# Editing a minibinder against 2-iminobutanoate/2-iminopropanoate deaminase

The target was 2-iminobutanoate/2-iminopropanoate deaminase from Actinomycetes.

Target sequence: MAKNYSDGFVADGPLLFISGQVPEAPDGSVAEGDAVAQTRQVFRNIEAVLGAHGADIRHLVKVNYYLRHIADLQSVRQVLREFLVHQPRPAATLVEVTGLADSRYLVEVDGVACLPRDRGGER

Starting binder: GKFDGKDFYVTIASGQKIEEKKVPATEETVRKAIKEAVDKVVKEYPGQKVFLRFEGEKNGKIVVDKFIAQPDMTKEEILKKAEKIQ

A model of the two together, with the target as the first chain:
């Protein structure tokens, strides 16, 4: 199977450090008990942060996944196949934790992106 | 294809400012949300590059339209790109 991560990633450019994104939708709701929907929402939130800086998912160089329950791993991997479709994959760490800031959260993700450099007249 | 009534997501983002909205997806609410987002970009983000992302579901498939609105685009140009999801 293709890996969803790189063992190492060399980045050369401005770095964007992305605060942990939680599975809250814009209305404050969380898809309780649903790791797939929560992970999808986390990645929507990550895309918003990336987009604000002219970047997208392909610019991620490191990603850290924090799971409340390791049993949700396959649900998380399902969503990763939807979002992480470009090579090379970012470097990654995934861990189970005893708690997240809100008892509804099953997943949180933070990371680092390497921003594209301007090319003058770029759109 | 037709939106199937699930959620429609709108993102407007530039620098430290991120604005997000979730509405039920009917043809009317989607059209309104797109128009409102473009109006907001023109009025509230002058001179800025603005990330726009629209997401909905048609016939059980998630569809996404995302692009950077350049500061020199007219309202009509931005709307044309945003309406591609419809």
């Amino acid at each position: 199977m293709a890996k969803n991560y790189s063992d190492g990633f060399v980045a050369d450019g401005p770095l964007l450090f992305i605060s942990g994104q939680v599975p809250e939708a814009p209305d404050g709701s969380v898809a309780e008990g649903d790791a797939v929907a929560q992970t999808r929402q986390v990645f929507r939130n990550i895309e918003a942060v990336l987009g604000a800086h002219g970047a997208d998912i392909r610019h991620l160089v490191k990603v850290n996944y924090y799971l409340r329950h390791i049993a949700d791993l396959q649900s998380v991997r399902q969503v990763l196949r939807e979002f992480l479709v470009h090579q090379p994959r970012p470097a990654a760490t995934l861990v189970e934790v005893t708690g997240l800031a809100d008892s509804r959260y099953l997943v949180e993700v933070d990371g680092v992106a390497c921003l594209p450099r301007d090319r003058g007249g770029e759109r | 294809g037709k939106f199937d009534g699930k959620d429609f997501y709108v993102t407007i983002a530039s620098g430290q400012k991120i604005e997000e909205k979730k509405v039920p997806a009917t043809e009317e609410t989607v059209r309104k949300a797109i128009k409102e987002a473009v109006d907001k970009v023109v009025k509230e983000y002058p001179g800025q590059k603005v990330f726009l992302r629209f997401e909905g579901e048609k016939n059980g498939k998630i569809v996404v339209d995302k692009f950077i609105a350049q500061p020199d685009m007219t309202k009509e140009e931005i709307l044309k790109k945003a309406e591609k999801i419809q």

All structures here, and all verdicts on whether an edit helped, hurt or preserved binding, were computed rather than measured.

## 1. F51Y

The first edit added a hydroxyl to Phe51, on the binder's third strand, whose ring lay against the target's helical Ala48 and Gly51. The predicted hold on the target was much looser than the starting design's. Tyr51 touched only Gly51. That small, nonpolar patch probably offered the hydroxyl nothing to make up for lost water.

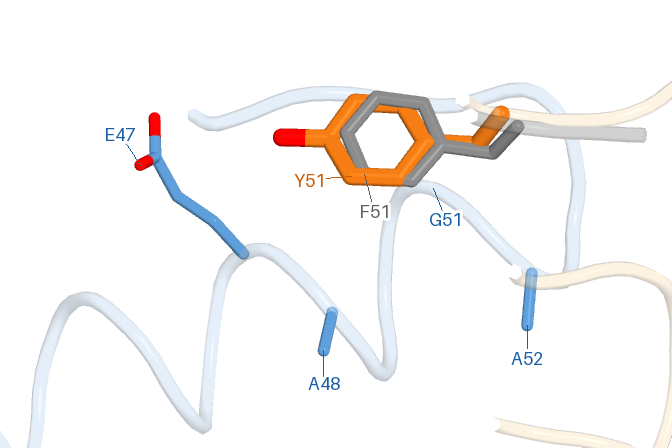
F51Y beside target Ala48 and Gly51, with the old side chain gray, the new one orange and target residues blue. Here and below, any dashes link polar atoms that lie close in one sampled model; a bond that most other predictions lack is treated as absent in the text.

## 2. G15R

The backbone of Gly15, in a binder loop, hydrogen-bonded to the target's Ala52 backbone and to His53. After G15R, predicted affinity was higher, and this mutant became the incumbent. Arg15 only grazed those two residues, so the contacts did not explain the gain.

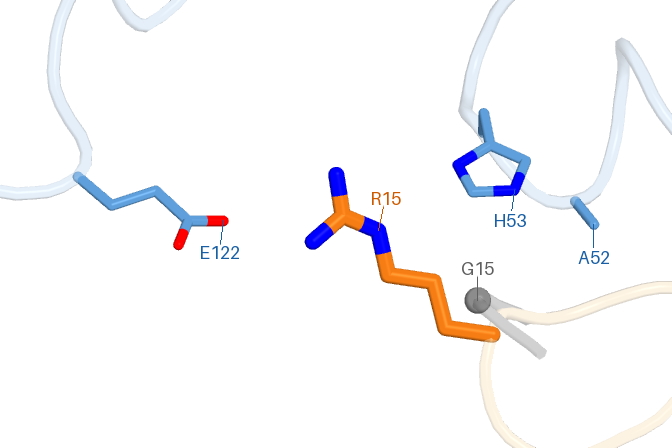
G15R with target Ala52, His53 and Glu122.

## 3. A13G

This edit removed the methyl of Ala13, on the binder's first strand, which rested on target Ala52. Against the incumbent, the mutant was predicted to be a far poorer binder. It could not be placed on the target with confidence. Glycine may have cost both a snug contact and some strand stiffness.

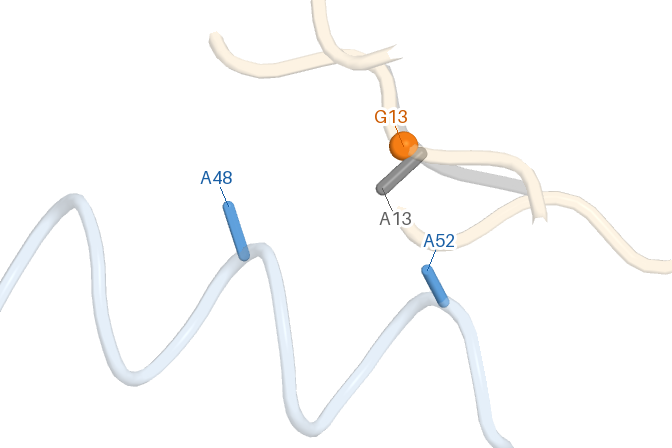
A13G with target Ala48 and Ala52.

## 4. R53Y

Arg53, on the binder's third strand, lay against target Glu47 and formed a salt bridge with it, while sitting near the similarly charged target Arg44. R53Y loosened the modelled hold relative to the incumbent.

Tyr53 leaned on both residues. Elsewhere, binder Tyr9 gained a hydrogen bond to target Arg44, binder Glu55 a salt bridge to target Arg40, and binder Ile68 a contact with target Gly54. These additions apparently did not repay the lost pairing with Glu47.

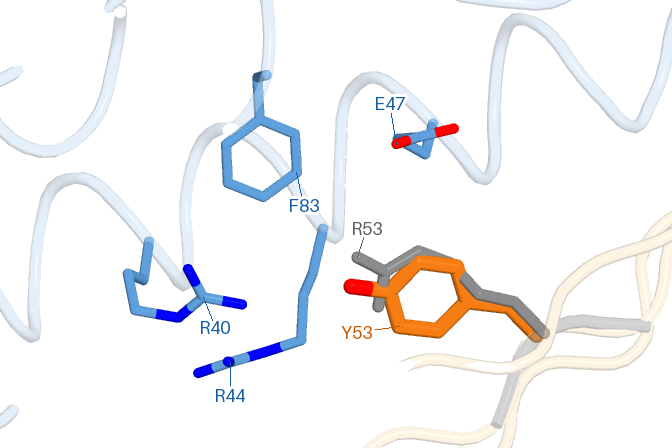
R53Y with target Arg40, Arg44 and Glu47.

## 5. R15N

Here asparagine replaced the binder's loop residue Arg15, which brushed target Ala52 and His53. Computed affinity fell far below the incumbent's. Yet Asn15 made a backbone hydrogen bond with Ala52, and binder Ile68 reached target Gly54. Both glycine and asparagine made that bond and trailed arginine, so it was a poor guide to the outcome. Arginine's length or charge may have mattered.

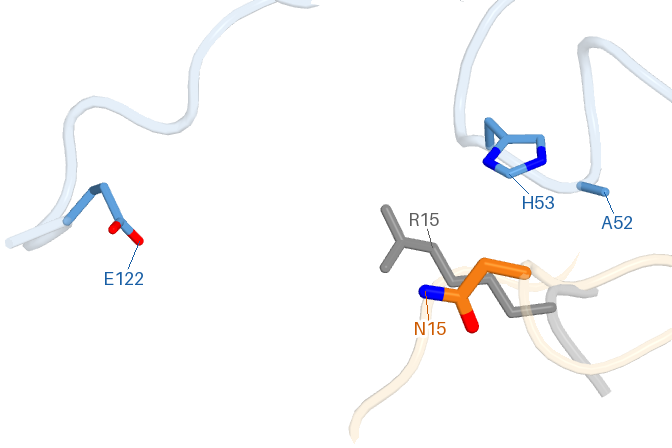
R15N with target Ala52, His53 and Glu122.

## 6. R53H

Histidine went in for binder Arg53, the salt-bridge partner of target Glu47. The prediction was a much weaker binder than the incumbent. His53 scarcely reached Glu47, and binder Glu55 stopped nestling against target Arg44, although binder Ile68 met target Gly54. Short and mostly neutral, histidine likely supplied neither arginine's charge nor tyrosine's partly compensating surface.

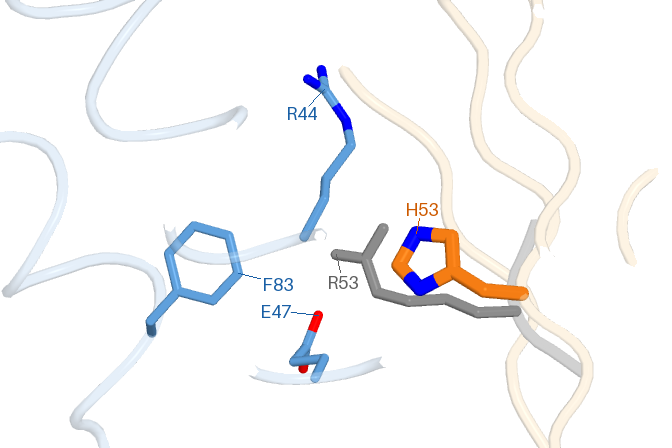
R53H with target Arg44 and Glu47.

## 7. I18F

Ile18, on the binder's second strand, covered the target's Ala48, Val49 and Ala52. With I18F, the predicted grip was looser than the incumbent's.

The binder settled differently, with Phe18 against target Pro26, Asn45 and Ala48. Binder Glu20 gained a hydrogen bond to target Gln41 and a salt bridge to target Arg44. However, the binder's Thr11, Ala13 and Lys22 lost their respective target partners Ala48, Ala52 and Asp27. The ring was probably too bulky for this close fit.

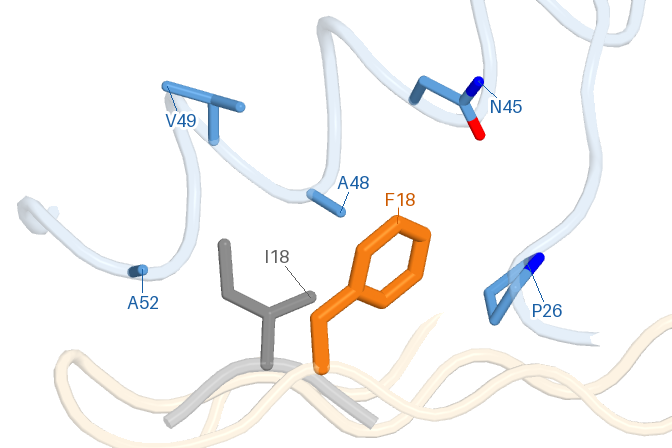
I18F with target Pro26, Asn45, Ala48, Val49 and Ala52.

## 8. F51M

This edit put a flexible chain in place of binder Phe51, which in the incumbent rested on target Gly51. Predicted affinity dropped. Met51 kept the contact, but a flat ring plausibly covered the exposed backbone at a glycine better than methionine could.

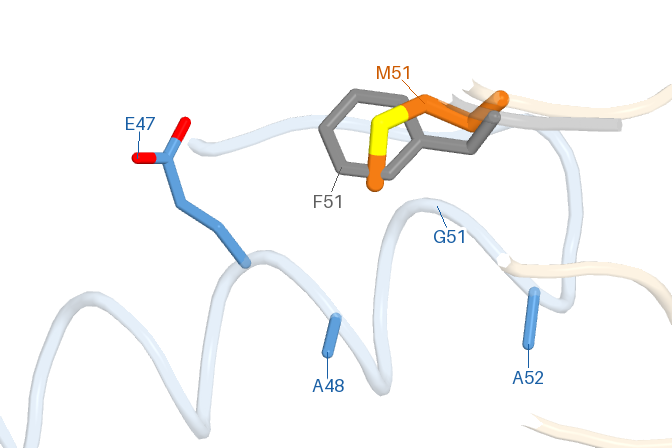
F51M with target Ala48, Gly51 and Ala52.

## 9. K66E

K66E reversed the charge of Lys66, on the binder's fourth strand, which formed a salt bridge with target Glu47. The mutant was expected to bind far more poorly than the incumbent. Glu66 sat near the target's acidic Glu47 and Asp56, so attraction had presumably become repulsion. Binder Glu20 gained a hydrogen bond to target Gln41, but binder Ile18 lost target Ala52 and binder Lys22 lost its bridge to target Asp27.

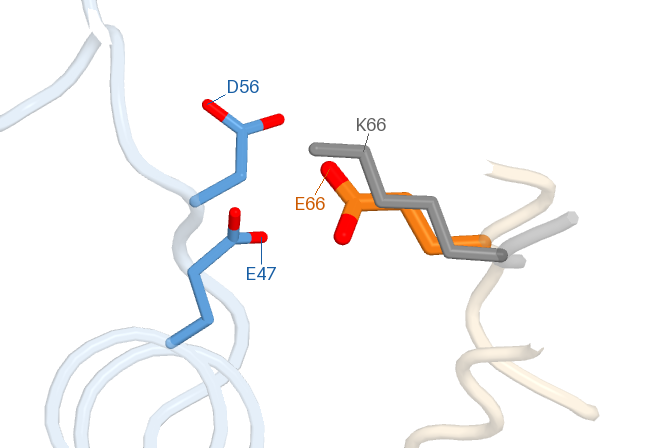
K66E with target Glu47 and Asp56.

## 10. E55W

Glu55, on the binder's third strand, lay along target Arg44 and paired with its charge. E55W left the modelled hold much looser than the incumbent's. Trp55 found no lasting partner on the target. Binder Arg53 now leaned on Arg44 and hydrogen-bonded to its backbone, while binder Thr11 lost target Ala48. Tryptophan can stack on arginine, but here it seemed to give up the salt bridge for little return.

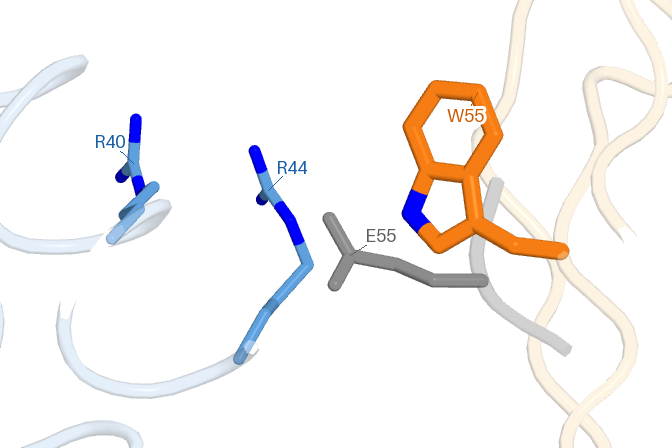
E55W with target Arg40 and Arg44.

## 11. E20M

Methionine replaced Glu20, on the binder's second strand, which touched Pro26 in a target loop. Predicted affinity rose, and E20M was carried forward alongside G15R in the new incumbent. Met20 kept Pro26 and also lay against target Arg44. A nonpolar chain probably suited the proline ring and arginine's hydrocarbon stem, without the cost of partly burying a carboxylate.

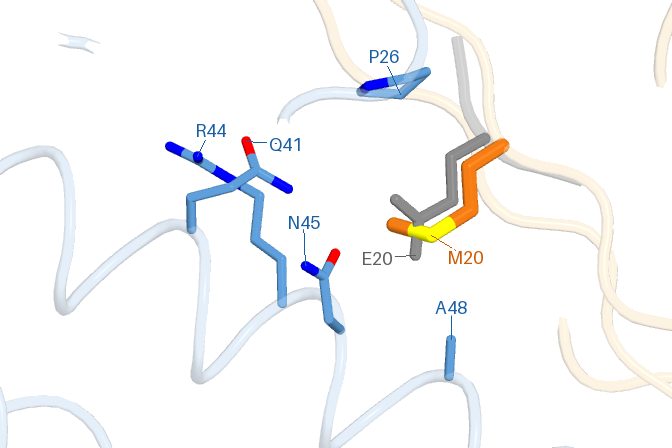
E20M with target Pro26 and Arg44.

## 12. Y9E

Tyr9, on the binder's first strand, leaned on target Arg44. Against the incumbent, Y9E was predicted to give a far poorer binder. Despite its opposite charge, Glu9 hardly met Arg44, and the binder moved.

The binder's Thr11 and Ala13 came away from target Ala48 and Ala52, and its Arg15 lost the backbone hydrogen bond to Ala52 seen in this incumbent. New contacts joined binder Arg15, Phe51 and Arg53 to target His53, Ala48 and Arg44, respectively. The tyrosine's reach and broad face had likely helped seat the binder.

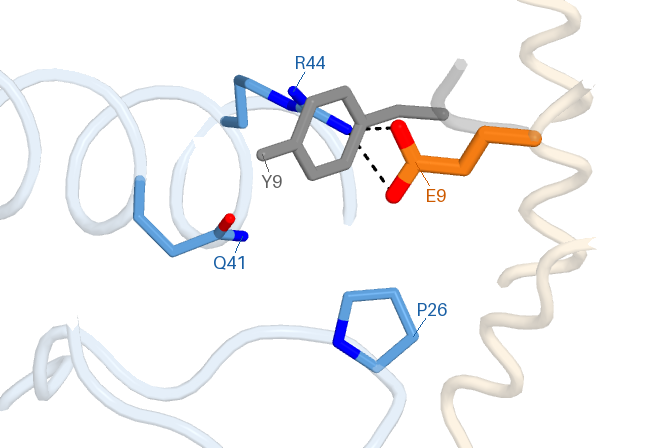
Y9E with target Pro26, Gln41 and Arg44.

## 13. E55A

This edit trimmed binder Glu55, which touched and salt-bridged target Arg44, to alanine. The computed hold was far looser than the incumbent's. No reliable bound arrangement emerged, consistent with the salt bridge acting as an anchor.

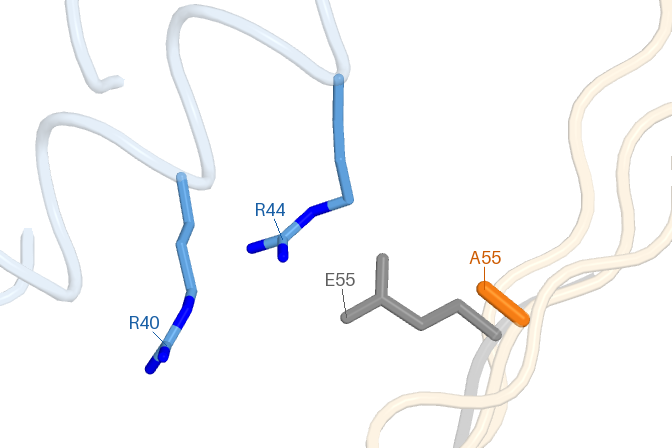
E55A with target Arg40 and Arg44.

## 14. E55G

Glycine removed the whole side chain of binder Glu55, the partner of target Arg44. Expected affinity was much lower than the incumbent's. Gly55 made no persistent target contact, and the binder changed position. Besides losing the charge, the strand may have become more flexible.

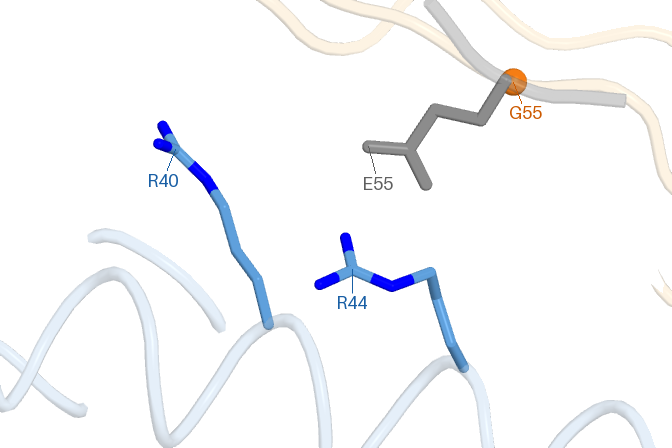
E55G with target Arg40 and Arg44.

## 15. I62W

Ile62, on the binder's fourth strand, rested against the target's helical Arg40. I62W was predicted to make a much worse binder than the incumbent. Trp62 still touched Arg40, and binder Met20 added target Asn45. The contacts gave no clear cause, though the large ring may have been awkward to accommodate.

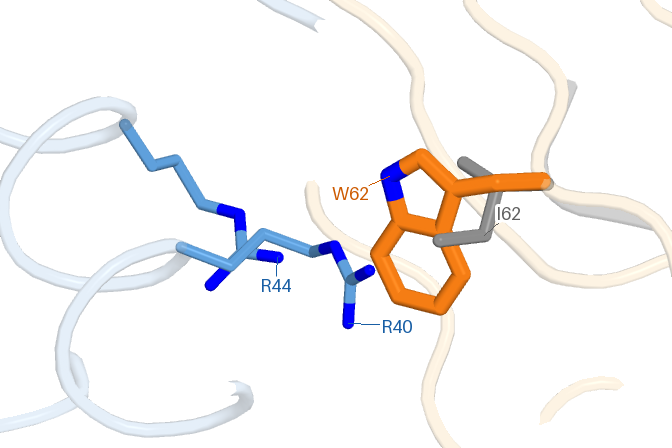
I62W with target Arg40 and Arg44.

## 16. F51H

F51H put a smaller, polar ring in place of binder Phe51, over target Gly51. It loosened the predicted hold compared with the incumbent. The binder's new His51 retained the contact, but its Ile62 lost target Arg40. Together with tyrosine and methionine, this suggested that the site preferred a ring without polar groups.

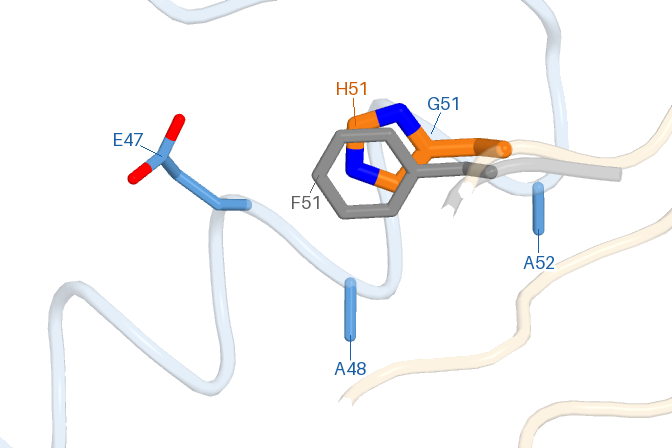
F51H with target Ala48, Gly51 and Ala52.

## 17. E55S

Serine replaced binder Glu55, which was paired with target Arg44. Modelled affinity was lower than the incumbent's. Ser55 only skimmed Arg44, binder Arg53 no longer sat close to that positive charge, and binder Met20 picked up target Asn45. Serine cost less than the other replacements here, perhaps because it kept a little polar contact, but it could not form a salt bridge.

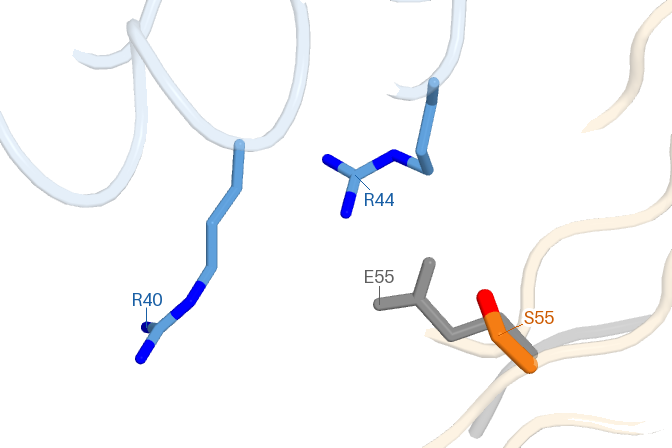
E55S with target Arg40 and Arg44.

## 18. I62A

This edit shortened binder Ile62, which touched target Arg40. Predicted binding was about the same, and the incumbent stayed. Ala62 had no consistent target contact, while binder Met20 added target Asn45. The Arg40 contact seemed dispensable, which suggested that tryptophan's problem had been its bulk.

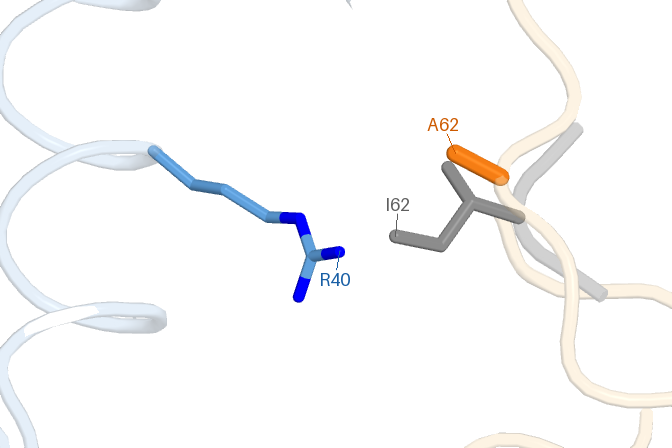
I62A with target Arg40.

## 19. K66N

K66N swapped binder Lys66, salt-bridged to target Glu47, for a shorter, neutral residue. The computed hold was looser than the incumbent's. Asn66 made only marginal contact with Glu47, and binder Ile62 lost target Arg40. Removing the charge hurt less than reversing it had, as expected if this site favored a positive residue.

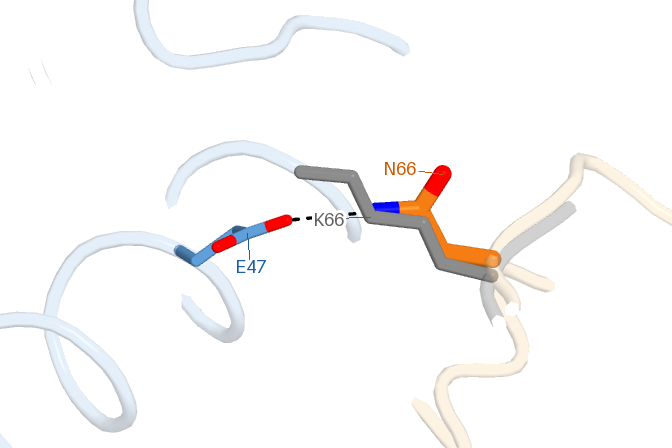
K66N with target Glu47.

## The resulting design

The best design carried G15R and E20M. It was predicted to bind far better than the starting design, with a confidently modelled interface.

Final binder: GKFDGKDFYVTIASRQKIEMKKVPATEETVRKAIKEAVDKVVKEYPGQKVFLRFEGEKNGKIVVDKFIAQPDMTKEEILKKAEKIQ

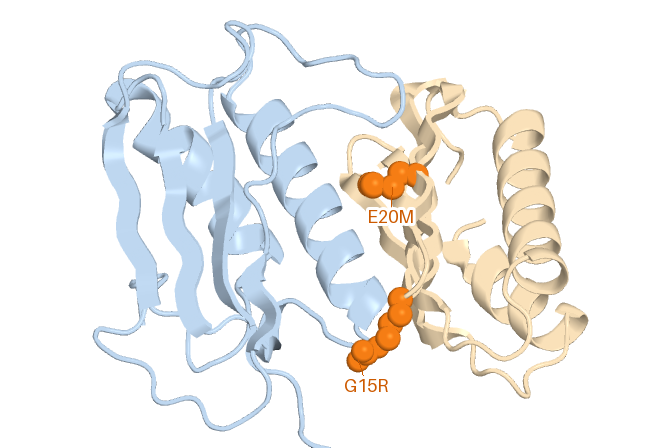
The final complex, with the target pale blue, the binder pale orange and the side chains changed from the start as orange spheres.

## What this target wanted from a binder

The predictions favored binder strands laid against the target's helical stretch from Arg40 to His53. Over its small residues Ala48, Val49, Gly51 and Ala52, they favored closely fitted nonpolar side chains: binder Ala13, Ile18 and Phe51. Glycine at 13, an aromatic at 18, and polar rings or methionine at 51 all lowered predicted binding.

The target's Glu47 was best met by binder Arg53 and Lys66. Its Arg44 was best served by a salt bridge from binder Glu55, with Tyr9 and Met20 lying against it and Met20 also covering target Pro26. Glutamate did worse at both 9 and 20, so a nearby arginine was not reason enough to add an acid. Binder Lys22 bridged to target Asp27, though no edit tested it directly.

Arginine was preferred at binder position 15 for unclear reasons, and position 62 tolerated alanine but not tryptophan. Above all, the predictions argued against giving up the salt bridges to Arg44 and Glu47 or adding bulk where the binder already fitted closely.